Mutating a minibinder against prolyl 4-hydroxylase

The target is prolyl 4-hydroxylase from Sphingomonadales, possibly a single domain of it.

Target sequence: MSFEDAQRLPVRHVEIWQKRDFLSVEECAALIAQVDAKRRPSTIVDPNGDPDFRTSETGDLDVTDPLAAAVTRRIADFLGLEQTHCEPLQGQRYAEGQEFKAHTDTFTPDGLGYIEHCTVSGQRTWTGMIYLNMPEAGGATRFKKLDKTFQPEQGKLLAWNNLLPNGLPNPLTLHQGMPVRRGVKYIITAWFRERVWGWS

Starting binder sequence: SDDDDSESDKIRRKYSQEDYEEDKKNFKIALKKTKRRLEENKNDKEERKKVLKDLQELVDIYSDLLKHNPELLKEFYDLVKKF

Predicted structure:
Amino acid sequence: MSFEDAQRLPVRHVEIWQKRDFLSVEECAALIAQVDAKRRPSTIVDPNGDPDFRTSETGDLDVTDPLAAAVTRRIADFLGLEQTHCEPLQGQRYAEGQEFKAHTDTFTPDGLGYIEHCTVSGQRTWTGMIYLNMPEAGGATRFKKLDKTFQPEQGKLLAWNNLLPNGLPNPLTLHQGMPVRRGVKYIITAWFRERVWGWS
Amino acid sequence: SDDDDSESDKIRRKYSQEDYEEDKKNFKIALKKTKRRLEENKNDKEERKKVLKDLQELVDIYSDLLKHNPELLKEFYDLVKKF
């Protein structure tokens, strides 16, 4: 693993890494095309009933696609994780005005969502998010409790550990996809699980 | 950047009630584990130092929760007094 351009953010109690040029321009363009082929209007899976909680279009990339698989492996190797623990890469496209309101990526330990989503593969451990492009304006990622904001940059990885050392969700990872003000934003997100993904 | 501040104001909730209840539950679990460590290691001076450091880190990590929950904050102080 080469970390020449990798930076661990100097924040207490949260492991957050950035790495510029994690993907090439050509890889980003190819992944954008895959996101466009898979995306559907968001249907809210959050039970709170807020129709505006996530307004992006989303879609899972094909896990058998050579590029998607290679990108997943590259993220896993960078984080010291197993590629087989990663959910299918999820692509997201944010048009002008679209956002993802503040949330954590983990499932609530004693909720129905935890039983449904974590029984087989476990809780989400690390998130690796890659900006595939940058909008003309807006679309930052804000970690609200840390008061830290990360701007989109083509090919940049932003990765964080969702868990505390005690294995519980880290509340400091609460974050928001800020509204896109002009243009469009494309990202992919890798969610790593405690165990092999899709084990039934 | 001023548009960012306006967009942030549209999202008024600091965190949802679900996030708050999750944080509260997890903090209580952490305190319970800490009480167990103290009881199991009551005569171990070095382990007691480590527990105090871990408690300090929990306060930092859960500061937003504790600002809005004086009962949990009291529970934490009562545990710290045993040091």

Every structure and change in binding here is a computer prediction, not a measurement.

1. In the starting binder, our baseline, D3 forms a salt bridge with target R181, R13 grazes target K144, and E22 hydrogen-bonds to target T108. Could D3N+R13M+E22F cost the binder some grip? Yes, the predicted grip loosens. The mutant has no reliable placement on the target. Asparagine lacks the charge for the bridge and phenylalanine cannot make the hydrogen bond, so either loss may matter.

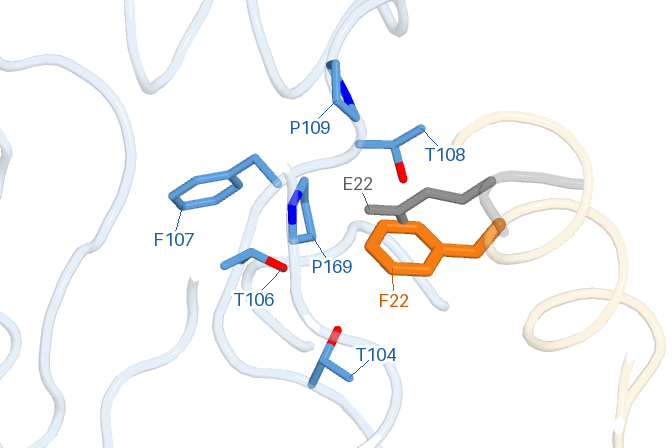
E22F near target T108, P109 and P169, with the old side chain gray, the new one orange and target residues blue. Dashes in these pictures mark polar contacts in a single prediction; only those that persist from model to model count as bonds in the text.

2. Binder D23 pairs with target K145, which D64 only brushes, while E7 has no lasting contact. What is the predicted effect of E7D+D23E+D64G on binding? Neutral, so the baseline stays. The binder shifts, its Y15 reaches target L174, and neither D7 nor G64 holds a contact. E23 keeps the salt bridge and also meets target P171, suggesting that either acid can serve here.

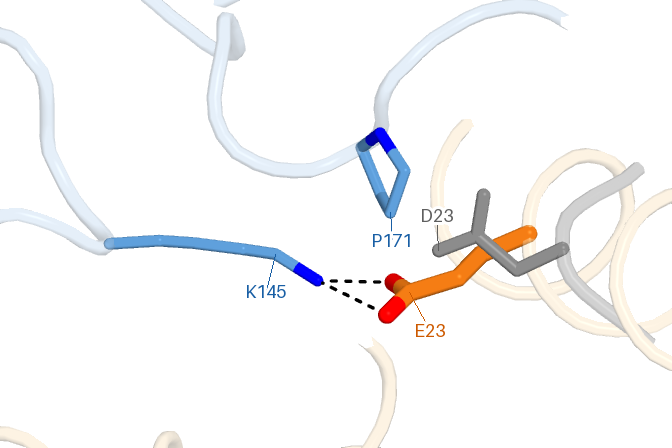
D23E with target K145 and P171.

3. Binder S8 has no regular partner, and E22 has its hydrogen bond to target T108. Would the S8A+E22Y mutant bind less well than the baseline? Yes, less well, by prediction, and its position is uncertain. Both aromatic replacements of E22 have now appeared in weaker mutants, hinting that a ring fits poorly there, though neither came alone.

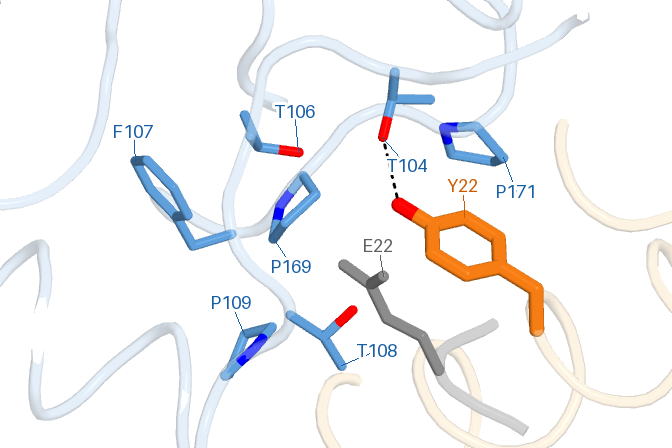
E22Y near target T108, P109, P169 and P171.

4. Binder D4 lightly touches target R181, and V80, in the fourth helix, makes no stable contact. What is your verdict on D4S+V80M: tighter, looser or the same? Looser, as computed, with no dependable binding arrangement. Such sparse starting contacts do not explain the loss.

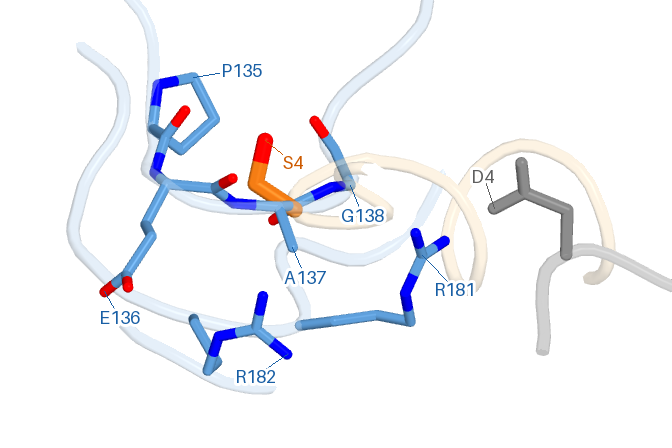
D4S overlaid on the earlier design's pose, near target E136, R181 and R182.

5. In the binder's third helix, K45 has no steady partner, while I61 nestles among target H13, L164, P171 and L172. Will the target be held less tightly after K45P+I61F? Yes, less tightly, the model predicts, and it cannot place the mutant with confidence. Phenylalanine may be the wrong shape for this largely nonpolar site, or proline may disturb the helix.

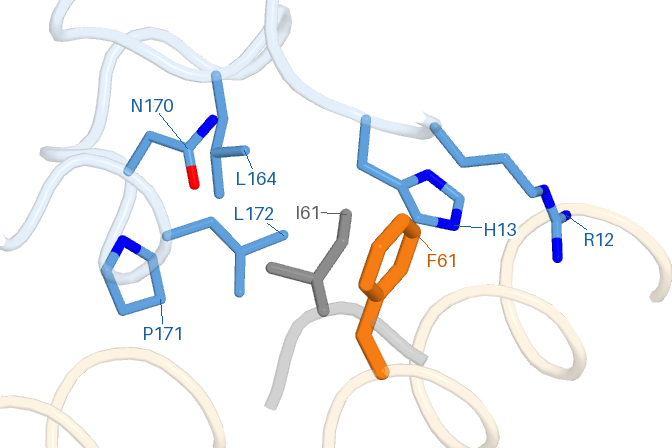
I61F overlaid on the earlier design's pose, among target H13, L164, P171 and L172.

6. In the second helix, binder N26 rests against target P169 and K33 skims target N166. Does N26L+K33H make the binder stick better? Yes, predicted binding improves greatly, and this becomes the baseline. L26 lightly contacts target T108, P109 and P171, and H33 lies against target L168. The binder shifts, gaining salt bridges from its D9 to target R181 and its R12 to target E99, while its Y15 and I29 loosen their contacts. Less polar side chains probably suit this proline- and leucine-rich surface, but the credit cannot be divided.

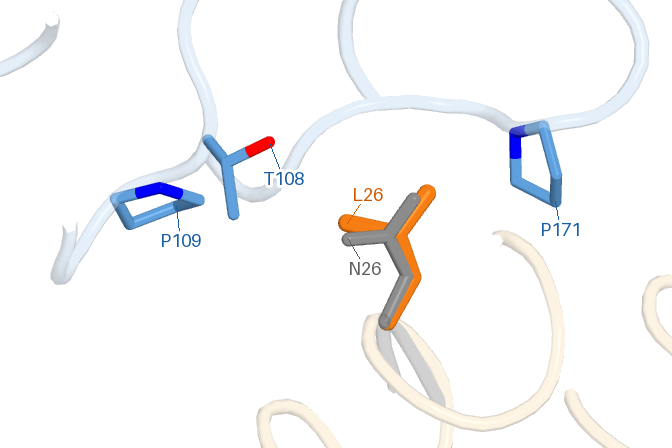
N26L with target T108, P109 and P171, the old binder overlaid on the new pose.

7. Binder L26 now grazes target T108, P109 and P171, H33 leans on target L168, and E75 has no fixed partner. Could L26Y+H33Y+E75K cost some grip? Yes, the modelled grip weakens. Y26 hydrogen-bonds to target T108 and meets target P109 and P169, and Y33 stays on target L168. However, binder E22 loses its bond to target T108, and binder I61 leaves target L164. The larger rings may win contacts at their neighbours' expense.

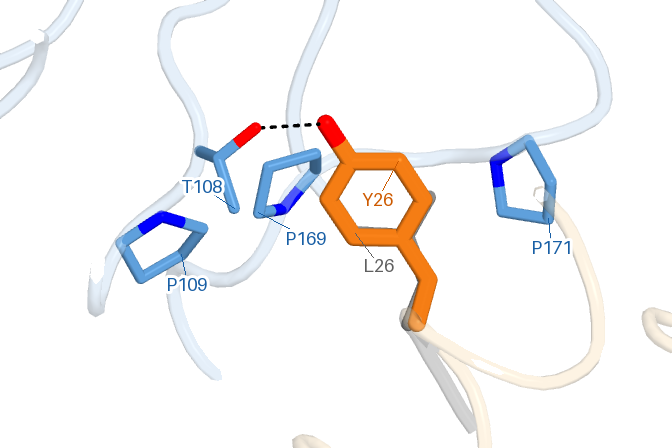
L26Y with target T108, P109, P169 and P171.

8. Binder R13 sits against the like charge of target R142, I29 skims target T108, P109, D110 and L168, and D54 brushes target P165 and N166. What does R13D+I29T+D54M do to predicted binding? It improves it, giving a new baseline. D13 lightly touches target R142 and K144, T29 meets target P109, and M54 lies across target L164, P165 and N166. Relief of repulsion and added nonpolar contact are both plausible reasons.

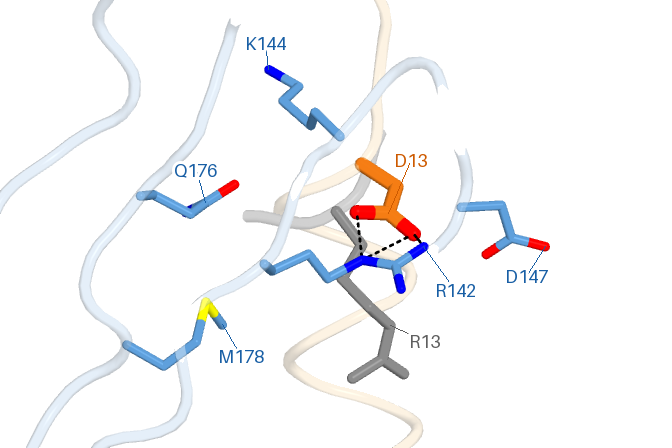
R13D near target R142 and K144.

9. Binder D19 forms a salt bridge with target K144, H33 rests on target L168, A30 grazes that same leucine, and D4 holds no contact. Would D4V+D19Y+A30V+H33Y bind less well than the baseline? Yes, far less well in the prediction, with no trustworthy pose. Losing the bridge or crowding target L168 could be responsible, but these four mutations cannot be separated.

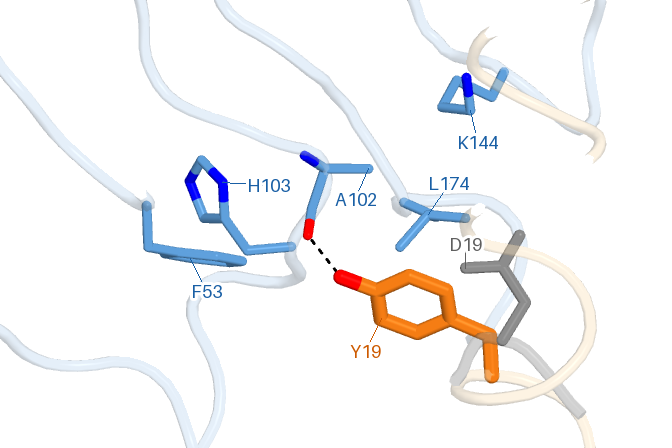
D19Y near target A102, K144 and L174.

10. Binder D23 and D60 form salt bridges with target K145 and R12 respectively, while binder T29 meets target P109 and binder Y62 meets target P171. Is D23W+T29L+D60Y+Y62M tighter, looser or the same? Much looser, as modelled, and where it sits is unclear. Trading both acids for bulky rings removes their charge pairing, a likely contributor.

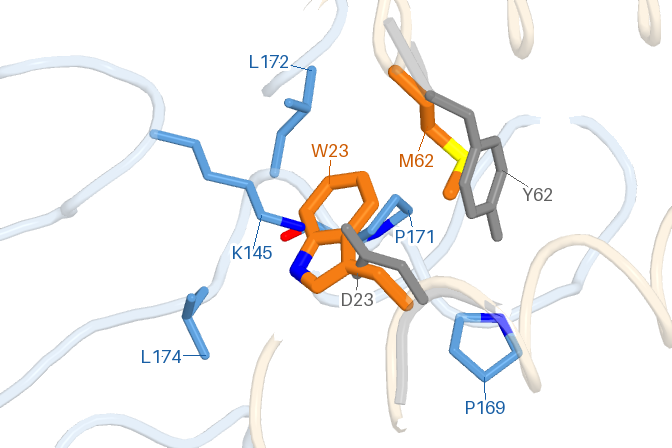
D23W and Y62M overlaid on the earlier design's pose, near target K145, P169 and P171.

11. Binder D9 now only brushes target M178 and R181, and Y15, in a loop, brushes target K145. Will the target be held less tightly after D9L+Y15R? Yes, much less tightly, by computation. L9 finds no lasting partner and R15 lies against target K101. The binder shifts, bringing its D19 against target L174 and its E22 against target T108. Removing an acid and adding a base may be unfavorable beside this positively charged surface.

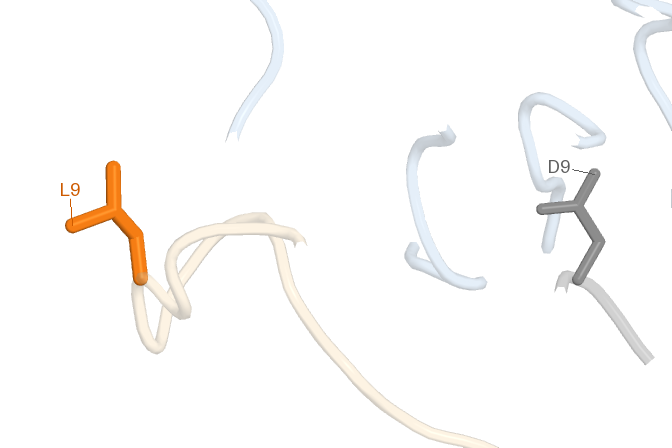
D9L with the old binder overlaid on the new pose, where no target residue is near enough to draw.

12. Binder S8 grazes target R181, and A30 grazes target L168. Does S8Q+A30F help the binder stick? No, predicted binding is far worse. Yet Q8 hydrogen-bonds to target R181, and F30 reaches target L164, N166 and L168. These contacts do not account for the drop, although position 30 may have little room for a larger side chain.

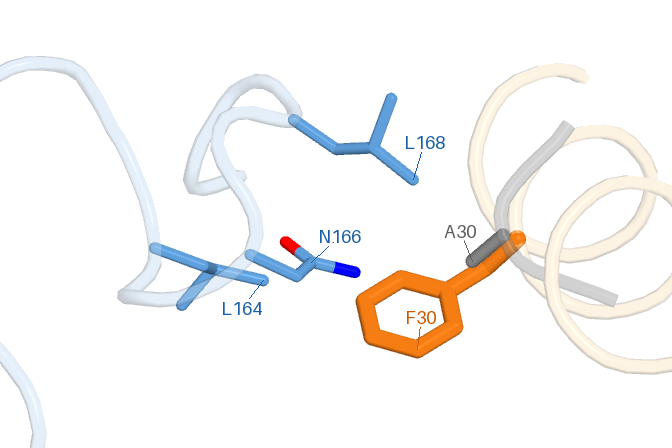
A30F with target L164, N166 and L168.

13. Binder D19 pairs with target K144 and T29 touches target P109, while Q17 and V59 have no steady partners. Could Q17K+D19E+T29I+V59G cost some grip? No, the predicted grip tightens, and this mutant becomes the baseline. E19 keeps the bridge and lies against target K144 and L174, and the restored I29 spans target P109 and L168. K17 and G59 remain without contacts. The extra reach at 19 and 29 probably helps, though neither is tested alone.

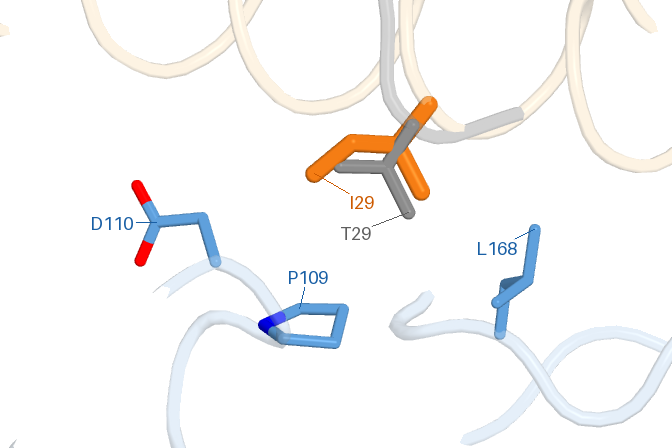
T29I with target P109, D110 and L168.

14. Binder L26 now sits against target P169, and I61 among target H13, L164, P171 and L172. What is the expected effect of L26Y+I61H on binding? Strongly negative, with no reliable placement. Tyrosine at 26 and a ring at 61 have each appeared in a weaker mutant before, so both sites may prefer branched aliphatic side chains.

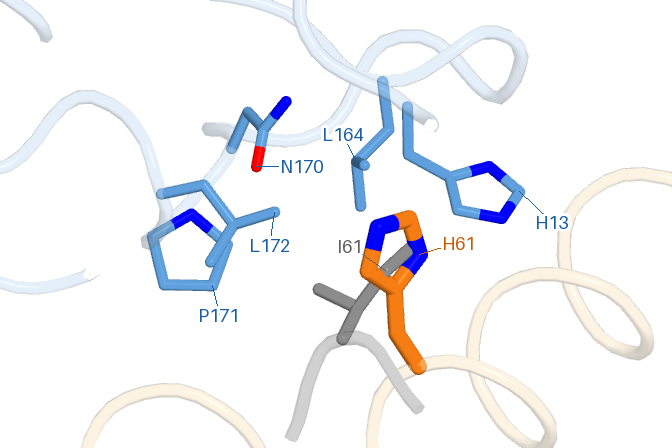
I61H among target H13, L164, P171 and L172.

15. Binder M54 covers target L164, P165 and N166, while K10 and E39 make no sustained contact. Would K10E+E39K+M54D bind less well than the baseline? Yes, it is predicted to bind far less well. None of the new residues holds a contact, and binder E19 moves toward target K145, forming a salt bridge there. Losing the methionine's nonpolar cover is the likeliest cause, consistent with mutant 8, though the charge reversals could contribute.

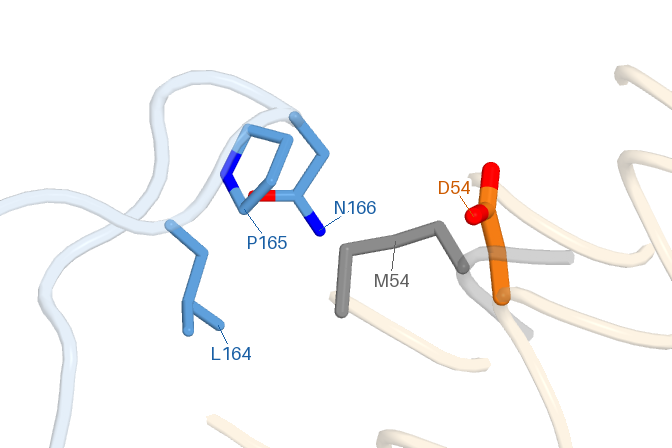
M54D near target L164, P165 and N166.

16. Binder D60 pairs with target R12 and touches target H13, Y62 leans on target P171, and K10 has no regular partner. Is K10N+D60A+Y62H tighter, looser or the same? Looser, the model says. A60 still touches target H13, H62 stays on target P171, and binder Y15 gains contact with target K144, K145 and L174. The salt bridge to target R12 is gone, however, which may outweigh those gains.

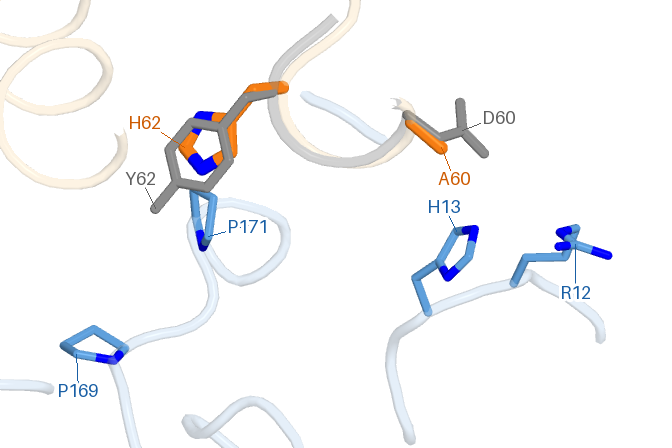
D60A and Y62H with target R12, H13, P169 and P171.

17. Binder E19 pairs with target K144 and touches target L174, D13 skims target R142 and K144, K25 meets target T108, and the binder's own R12 has no lasting partner. Will the target be held less tightly after R12L+D13T+E19Q+K25Q? Yes, less tightly, in the prediction. Q19 keeps target L174 but loses the bridge, Q25 stays on target T108, and L12 and T13 hold no contacts. Although binder Y15 gains target K145, removing acids beside a basic patch probably costs more.

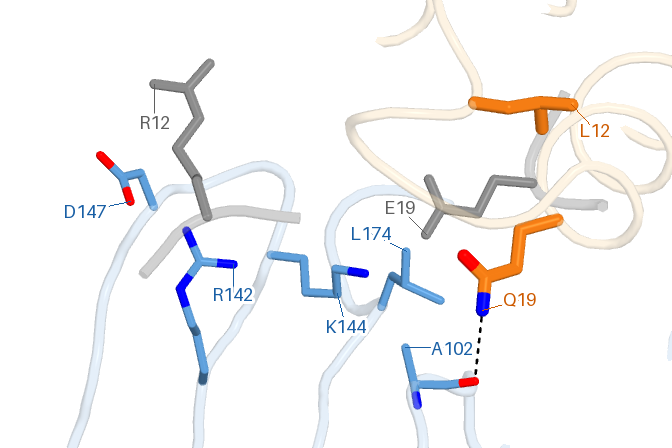
E19Q and R12L near target R142, K144 and L174.

The best design overall is mutant 13, which carries R13D+Q17K+D19E+N26L+K33H+D54M+V59G relative to the start. It is predicted to bind far better than the starting binder, and its modelled interface is confident.

Final binder sequence: SDDDDSESDKIRDKYSKEEYEEDKKLFKIALKHTKRRLEENKNDKEERKKVLKMLQELGDIYSDLLKHNPELLKEFYDLVKKF

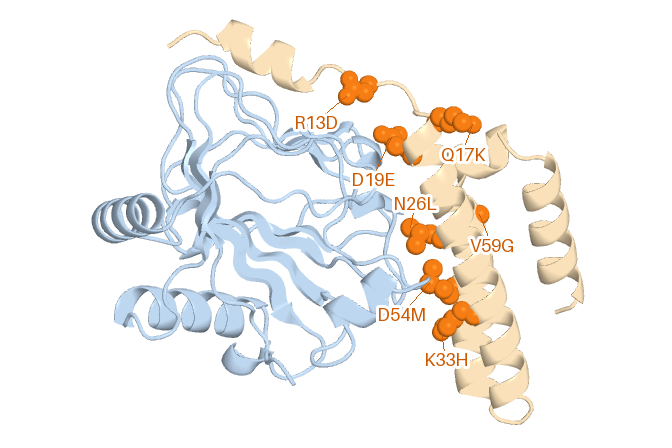
The final complex, with the target pale blue, the binder pale orange and side chains that differ from the start as orange spheres.

So what does this target want? The predictions favor a nonpolar centre built from the binder's second and third helices. L26 meets target P169, I29 spans target P109 and L168, and H33 also rests on target L168. M54 covers target L164, P165 and N166, I61 fills the site between target H13, L164, P171 and L172, and Y62 leans on target P171.

Around that centre, they favor acids facing the target's bases: binder E19 with target K144, D23 with target K145, D60 with target R12, and D5 with target R181. They also favor keeping binder E22 for its hydrogen bond to target T108, and an acid rather than arginine at binder position 13, near target R142.

They disfavor neutralizing those acids, returning position 54 to aspartate, enlarging A30, and placing aromatic rings at binder positions 22, 26 or 61. Since every mutant combines mutations, each of these preferences is an inference, and extra contacts alone do not guarantee better predicted binding.